# Minibinder mutations against a Desulfobacteraceae response regulatory domain

The target was a response regulatory domain-containing protein from Desulfobacteraceae.

Target sequence: MCRSFLVVDDSKSMRSAIKRTILRAGFDDLKIFEAKDGKEALCLIESTPIDLIITDYNMPEMDGFEFITILKGKRDYKDIPVLLMTGEINEDKLEKFKNIGVNVHIKKDIKPEEIKPILSFTLNKFE

Starting binder sequence: MSRYEKILRAFREFYRALRRRGLSREEARLQLEDLYEFALKRGKPELAELLREAFERVEREELQ

Predicted structure:
Amino acid sequence: MCRSFLVVDDSKSMRSAIKRTILRAGFDDLKIFEAKDGKEALCLIESTPIDLIITDYNMPEMDGFEFITILKGKRDYKDIPVLLMTGEINEDKLEKFKNIGVNVHIKKDIKPEEIKPILSFTLNKFE
Amino acid sequence: MSRYEKILRAFREFYRALRRRGLSREEARLQLEDLYEFALKRGKPELAELLREAFERVEREELQ
């Protein structure tokens, strides 16, 4: 079964690094889409089924909190699993995401073994 | 390993990894709840039951 993930970050090198980490976690049949900001991400989600969103919160144009808040207000997309990428997010911003139901956050330098369990639950693959 | 045991192992390992990183029990539990919900959104009824049972077991074990 082919699954689609979306990585949202304004850095091309960061998107590439996360994509490699996801692929090294060992799950086959993944398509990984990219967006440079929340506005581009929303446009892509409208035309492409997405099974997991991995997003930075510090982005130009539309930051991650605004992006996810808009997404969760949309009936068809509110239940898409969301991972927050944190570098140096403060407690106030983490609390804001908690209040909209986003608790899982990962480091931008996360290793394959660290992201693997998150993907296992998302894909329902526990082997 | 049974499907239940694989799910239970995944919950245990994730929770314990978060605690080793210094997250509080409450912080780790909230992340575990998100993963549980991620799996429920795509799980068939029988998988949902296994997920619930495993999640509740880990919650009991790790709160002690």

Every structure and binding outcome described here was computed, and none was measured.

## Helix 1 and the target's nonpolar patch

Round 1 made F11Y in the binder's first helix, where F11 lay against target F121. The predicted effect on binding was strongly unfavorable, and the starting design was kept. No reliable bound arrangement emerged, so no new contacts could be read. The added hydroxyl may have been hard to accommodate in nonpolar surroundings.

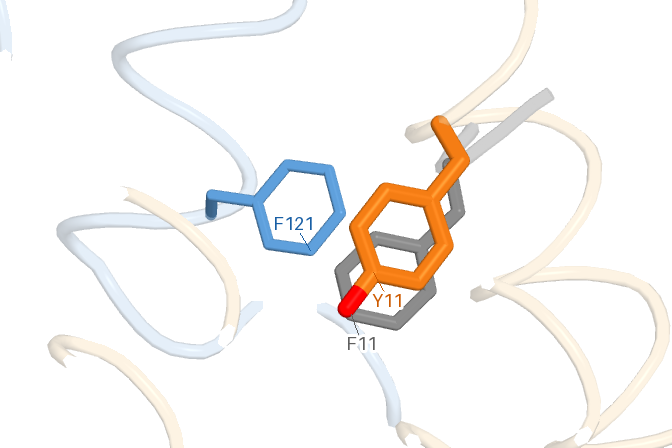
F11Y beside target F121, with the old side chain in gray, the new one in orange and the target's residues in blue. In every panel, a dashed line is a polar contact in that particular model; the text counts only contacts that most of the models share.

Round 2 made F14Y a turn further along, where F14 rested on target P117 and I118. Incorporating it raised the predicted affinity, and this became the best design so far. Y14 kept both partners, but the binder shifted. Its R3, A17 and R21 reached target F126, E114 and K107, respectively, while its K6 left target E127 and its L30 left target K98 and N103. This ring probably sat near enough to the patch's polar rim to accept a hydroxyl, and the gain may have come from the new placement.

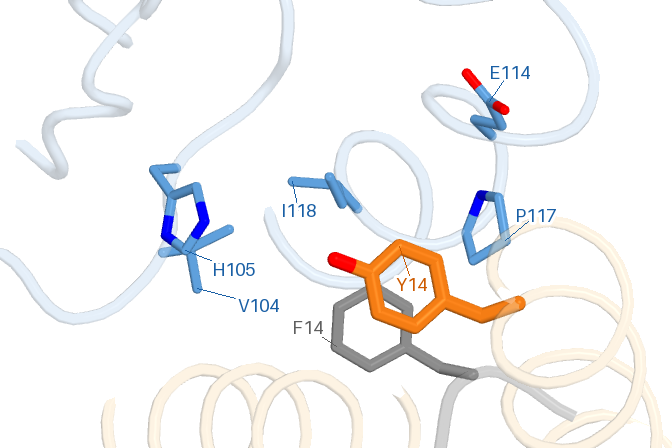
F14Y with target V104, H105, E114, P117 and I118.

## Helix 2 and the flanks of the interface

Round 3 combined E37L and R42V in helix 2. Binder E37 had only grazed target N103, while R42 lay against target P81 and hydrogen-bonded to the backbone of T122. With both applied, predicted binding went up, and both were carried forward. L37 still only brushed N103, and V42 sat against P81 and F121. Binder F38 gained target I118 and lost F121, while binder R3 and I7 left target F126. A compact nonpolar valine plausibly suited this surface better than arginine, though the two mutations could not be credited separately.

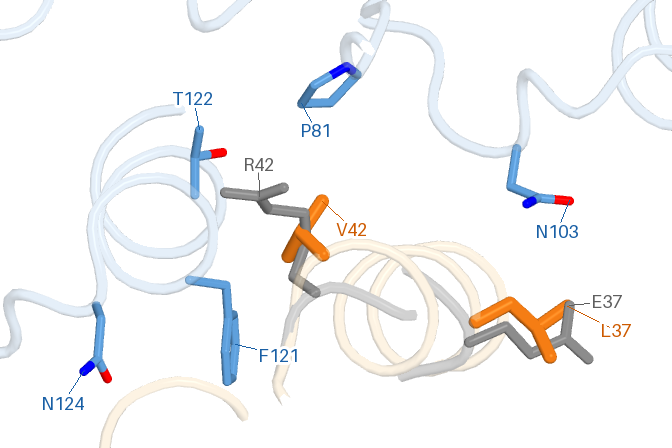
R42V and E37L with target P81, N103, F121, T122 and N124.

Round 4 brought together R21H, K41N and V42G. Binder R21, in helix 1, formed salt bridges with target D109 and E114 and a hydrogen bond to the D109 backbone. Binder K41 hydrogen-bonded to the backbone of target G101, and V42 touched P81 and F121. What the set did was sharply reduce predicted binding, and it was dropped. H21 hydrogen-bonded to E114 but lost the salt bridges, N41 hardly reached G101, and G42 made no lasting contact. Weaker charge pairing, lost packing and glycine's poor support for a helix could each have contributed.

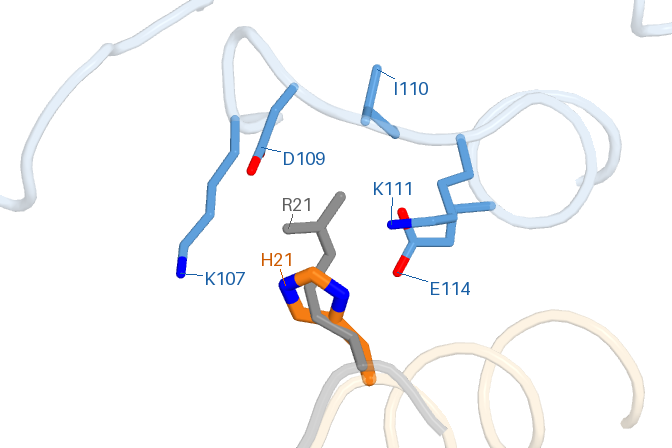
R21H with target K107, D109, I110, K111 and E114.

Round 5 combined A10E, F38H and G43M. Binder A10 touched target F121 and F126, F38 lay against target P81, L83, V104 and I118, and G43, in the loop after helix 2, had no regular partner. Predicted affinity stood above that of the best design so far, and all three were adopted.

E10 formed a salt bridge with target K116 and lay along P117, S120, F121 and F126. H38 kept V104 and hydrogen-bonded to T122, while M43 reached F121 and F126. Methionine's flexible nonpolar chain seemed well suited to covering these rings, and histidine offered a ring able to meet a polar partner. The share due to each mutation remained unknown.

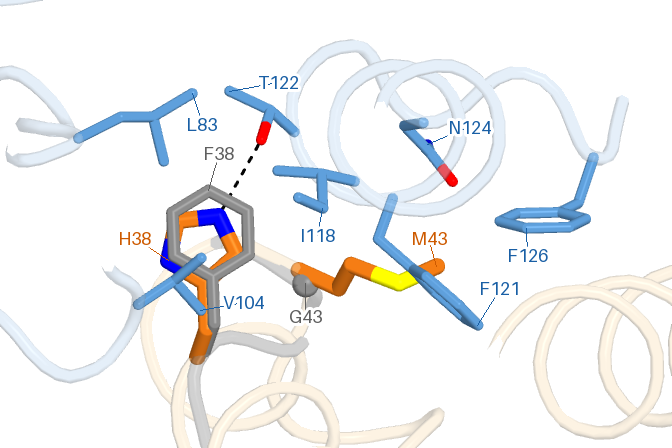
F38H and G43M with target L83, V104, I118, F121, T122, N124 and F126.

Round 6 made K41Q, at a binder lysine that now rested on target G101. The modelled complex stayed about as stable as before, and K41 was retained. Q41 hydrogen-bonded to the G101 backbone and to target N103. Such bonds at an exposed edge probably did little more than replace bonds to water.

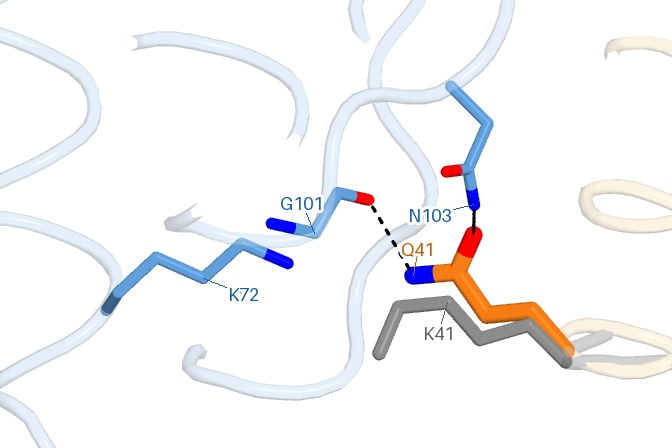
K41Q with target K72, G101 and N103.

## The periphery and the binder's third helix

Round 7 paired L23Y, in the loop after helix 1, with E62I in helix 3. Neither original residue had a persistent contact with the target. The predicted effect on binding was neutral, and neither was kept. Y23 just brushed target K107, and I62 stayed clear of the target. Both apparently lay too far out to add useful packing.

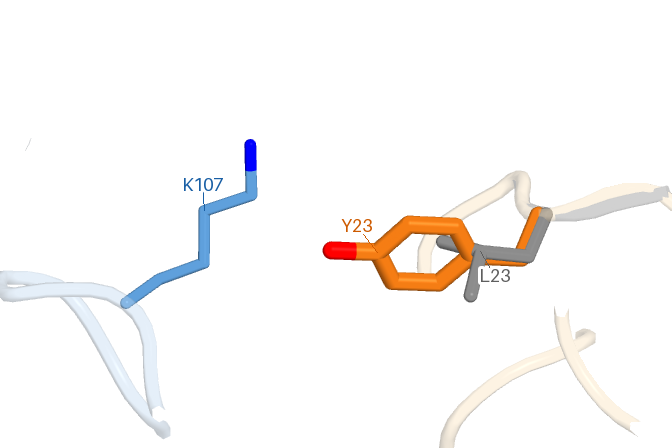
L23Y with target K107.

Round 8 made D34G in helix 2, where binder D34 formed a salt bridge with target K98. Incorporating it barely altered the predicted affinity, so D34 stayed. G34 only skimmed target N103 and V104, and binder Y14 lost its contact with target E114. The salt bridge seemed dispensable, perhaps because water competed for both charges.

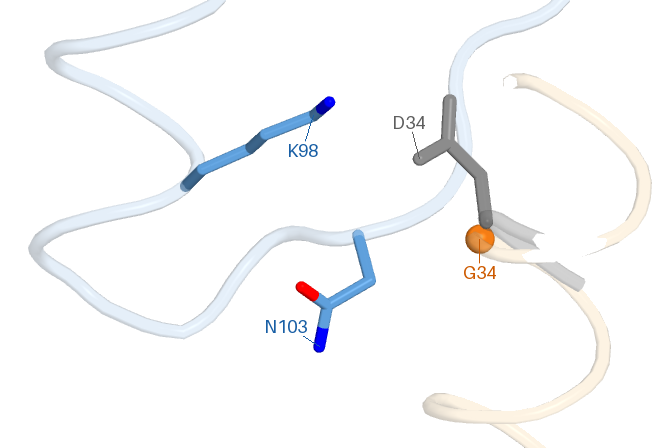
D34G with target K98 and N103.

Round 9 made R3M near the binder's N-terminus, where R3 leaned on target F126. With it applied, predicted binding stayed flat, and it was not adopted. M3 touched the same ring, while binder I7 lost that contact and V42 gained target T122. Arginine's aliphatic stem and methionine probably served equally well here.

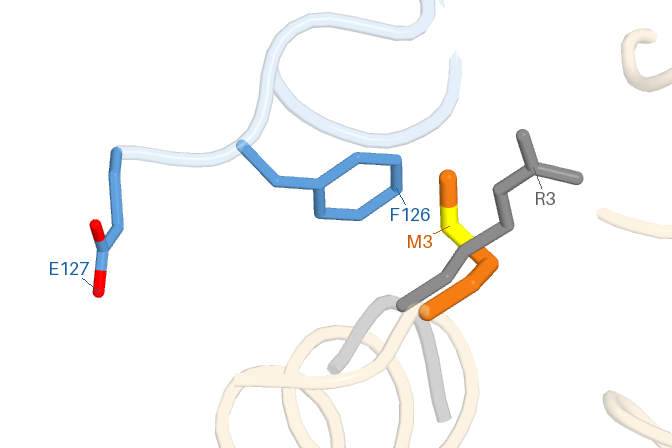
R3M with target F126 and E127.

Round 10 made E62I alone, at a glutamate that did not engage the target. It left predicted binding essentially as it was, and E62 remained. I62 found no partner either, consistent with a position outside the interface.

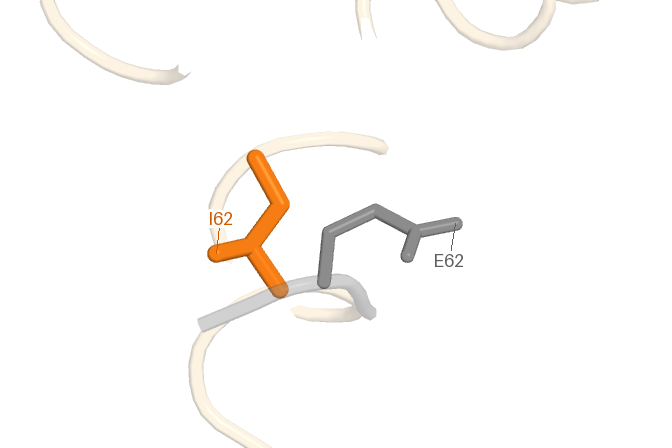
E62I, with no target residue close enough to be drawn.

Round 11 made R52K, also in helix 3, where R52 had no lasting target contact. Predicted affinity stood about level with that of the best design so far, which was kept. K52 likewise stayed off the target, and preserving the charge presumably disturbed little.

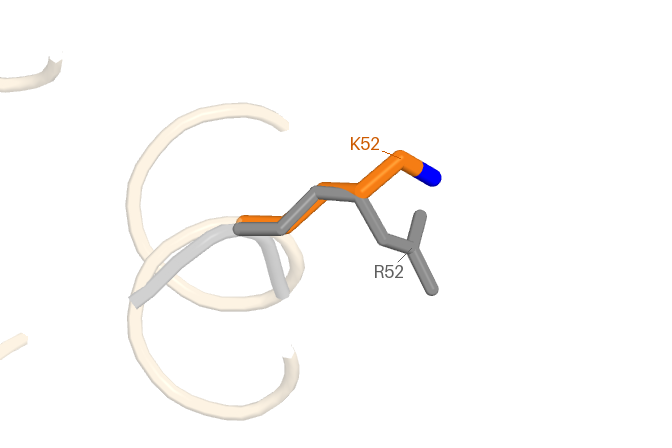
R52K, with no target residue near enough to be shown.

## Along helices 1 and 2

Round 12 combined I7D, D34T and L37T. Binder I7 lay against target F121 and F126, D34 paired with target K98, and L37 grazed target N103. Owing to these mutations, the modelled complex weakened greatly, and they were discarded. D7 touched only F121, T34 rested on N103, and T37 had no regular partner. Binder K6 and E10 also lost target F126.

A carboxylate beside the aromatic patch was a plausible cause, as was placing two threonines, which favor helices poorly, in helix 2. Losing the K98 salt bridge seemed insufficient, given round 8, but no single mutation could be blamed.

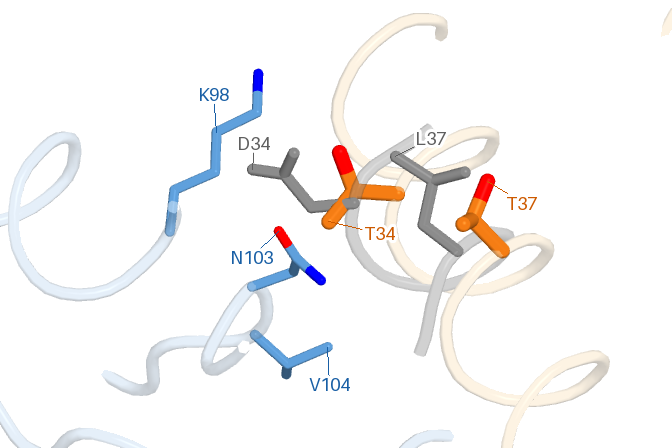
D34T and L37T with target K98, N103 and V104.

Round 13 paired R3M and D34G, replacing the binder residues that met target F126 and K98, respectively. The predicted effect was neutral, and the pair was set aside. M3 kept F126, G34 made only glancing contact with target N103 and V104, and binder V42 gained target F121 and T122. As in the separate rounds, neither charge appeared essential.

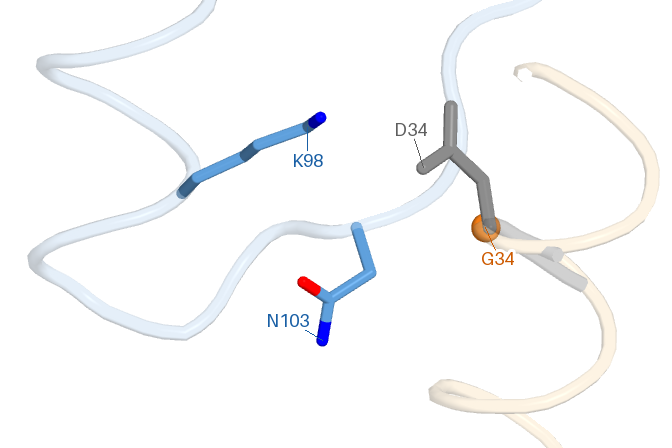
D34G with target K98 and N103.

Round 14 made A17L in helix 1, where binder A17 sat against target E113. Incorporating it greatly reduced the predicted affinity, and A17 was retained. L17 touched both E113 and E114, but binder E10 lost its salt bridge with target K116 and its contact with S120. The bulkier nonpolar side chain probably crowded the two glutamates and nudged the helix out of position.

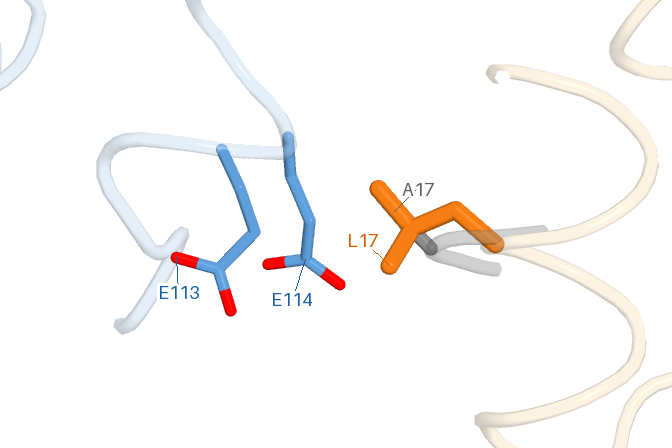
A17L with target E113 and E114.

Round 15 combined L23Y and D34G. Binder L23 had no regular partner, and D34 paired with target K98. With both applied, predicted binding went down, and the pair was dropped. Y23 now lay against target K107, and G34 skimmed N103 and V104. Binder Q31 gained hydrogen bonds to target H105, while R21 lost its bond to the target D109 backbone and K41 left target G101. Each mutation had been tolerated in earlier rounds, and the contacts did not clearly explain their joint cost.

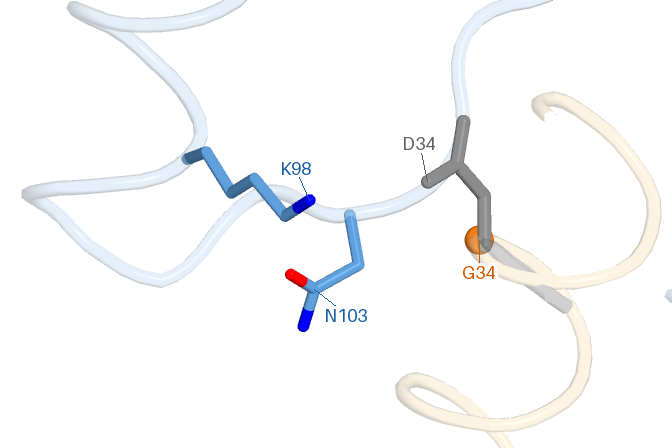
D34G with target K98 and N103.

Round 16 made E10R. Binder E10 formed a salt bridge with target K116 and lay along P117, S120, F121 and F126. The charge reversal left predicted binding about as it was, so E10 stayed. R10 kept that packing and hydrogen-bonded to S120 and the F126 backbone, despite sitting near the like-charged K116. The long side chain's packing may have mattered more than its charge, or the new bonds may have offset the lost salt bridge.

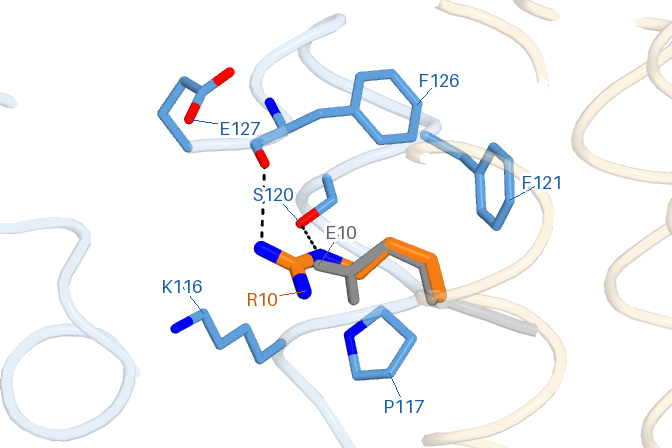
E10R with target K116, P117, S120, F121, F126 and E127.

## The whole interface

The best design overall came from round 5 and carried A10E, F14Y, E37L, F38H, R42V and G43M. It was predicted to bind far better than the starting design, with a confidently modelled interface.

Final binder sequence: MSRYEKILREFREYYRALRRRGLSREEARLQLEDLYLHALKVMKPELAELLREAFERVEREELQ

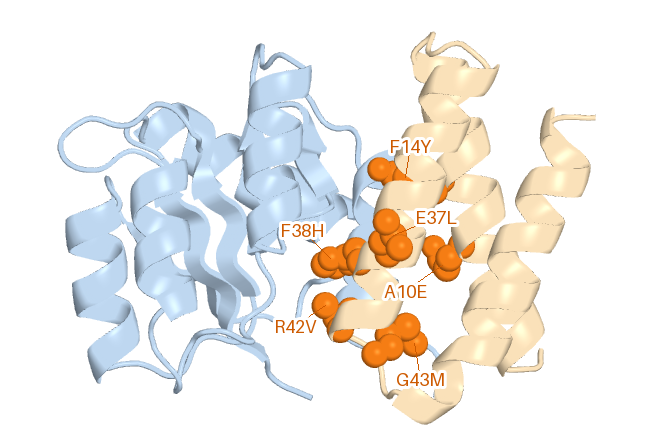
The final complex, with the target in pale blue, the binder in pale orange and the side chains that differ from the start as orange spheres.

The predictions favored nonpolar cover for target F121, F126, P117 and I118, supplied by binder I7, F11, L35, A39, M43 and L51 together with the ring of Y14. They preferred phenylalanine to tyrosine at binder position 11 and the reverse at 14. Binder position 10 accepted a long side chain of either charge. V42 against target P81 and H38 bonded to target T122 both belonged to favored combinations.

At the acidic flank, the predictions favored a small residue at binder position 17 and, less certainly, arginine at 21 to pair with target D109 and E114. Binder positions 3, 34, 41, 52 and 62 tolerated the single mutations tried, without predicted gain. The changes to avoid were a hydroxyl on F11, leucine's bulk at 17, and L23Y together with D34G. Aspartate at 7, threonines at 34 and 37, and shortened side chains at 21, 41 and 42 were also suspect, although these were disfavored only in combinations.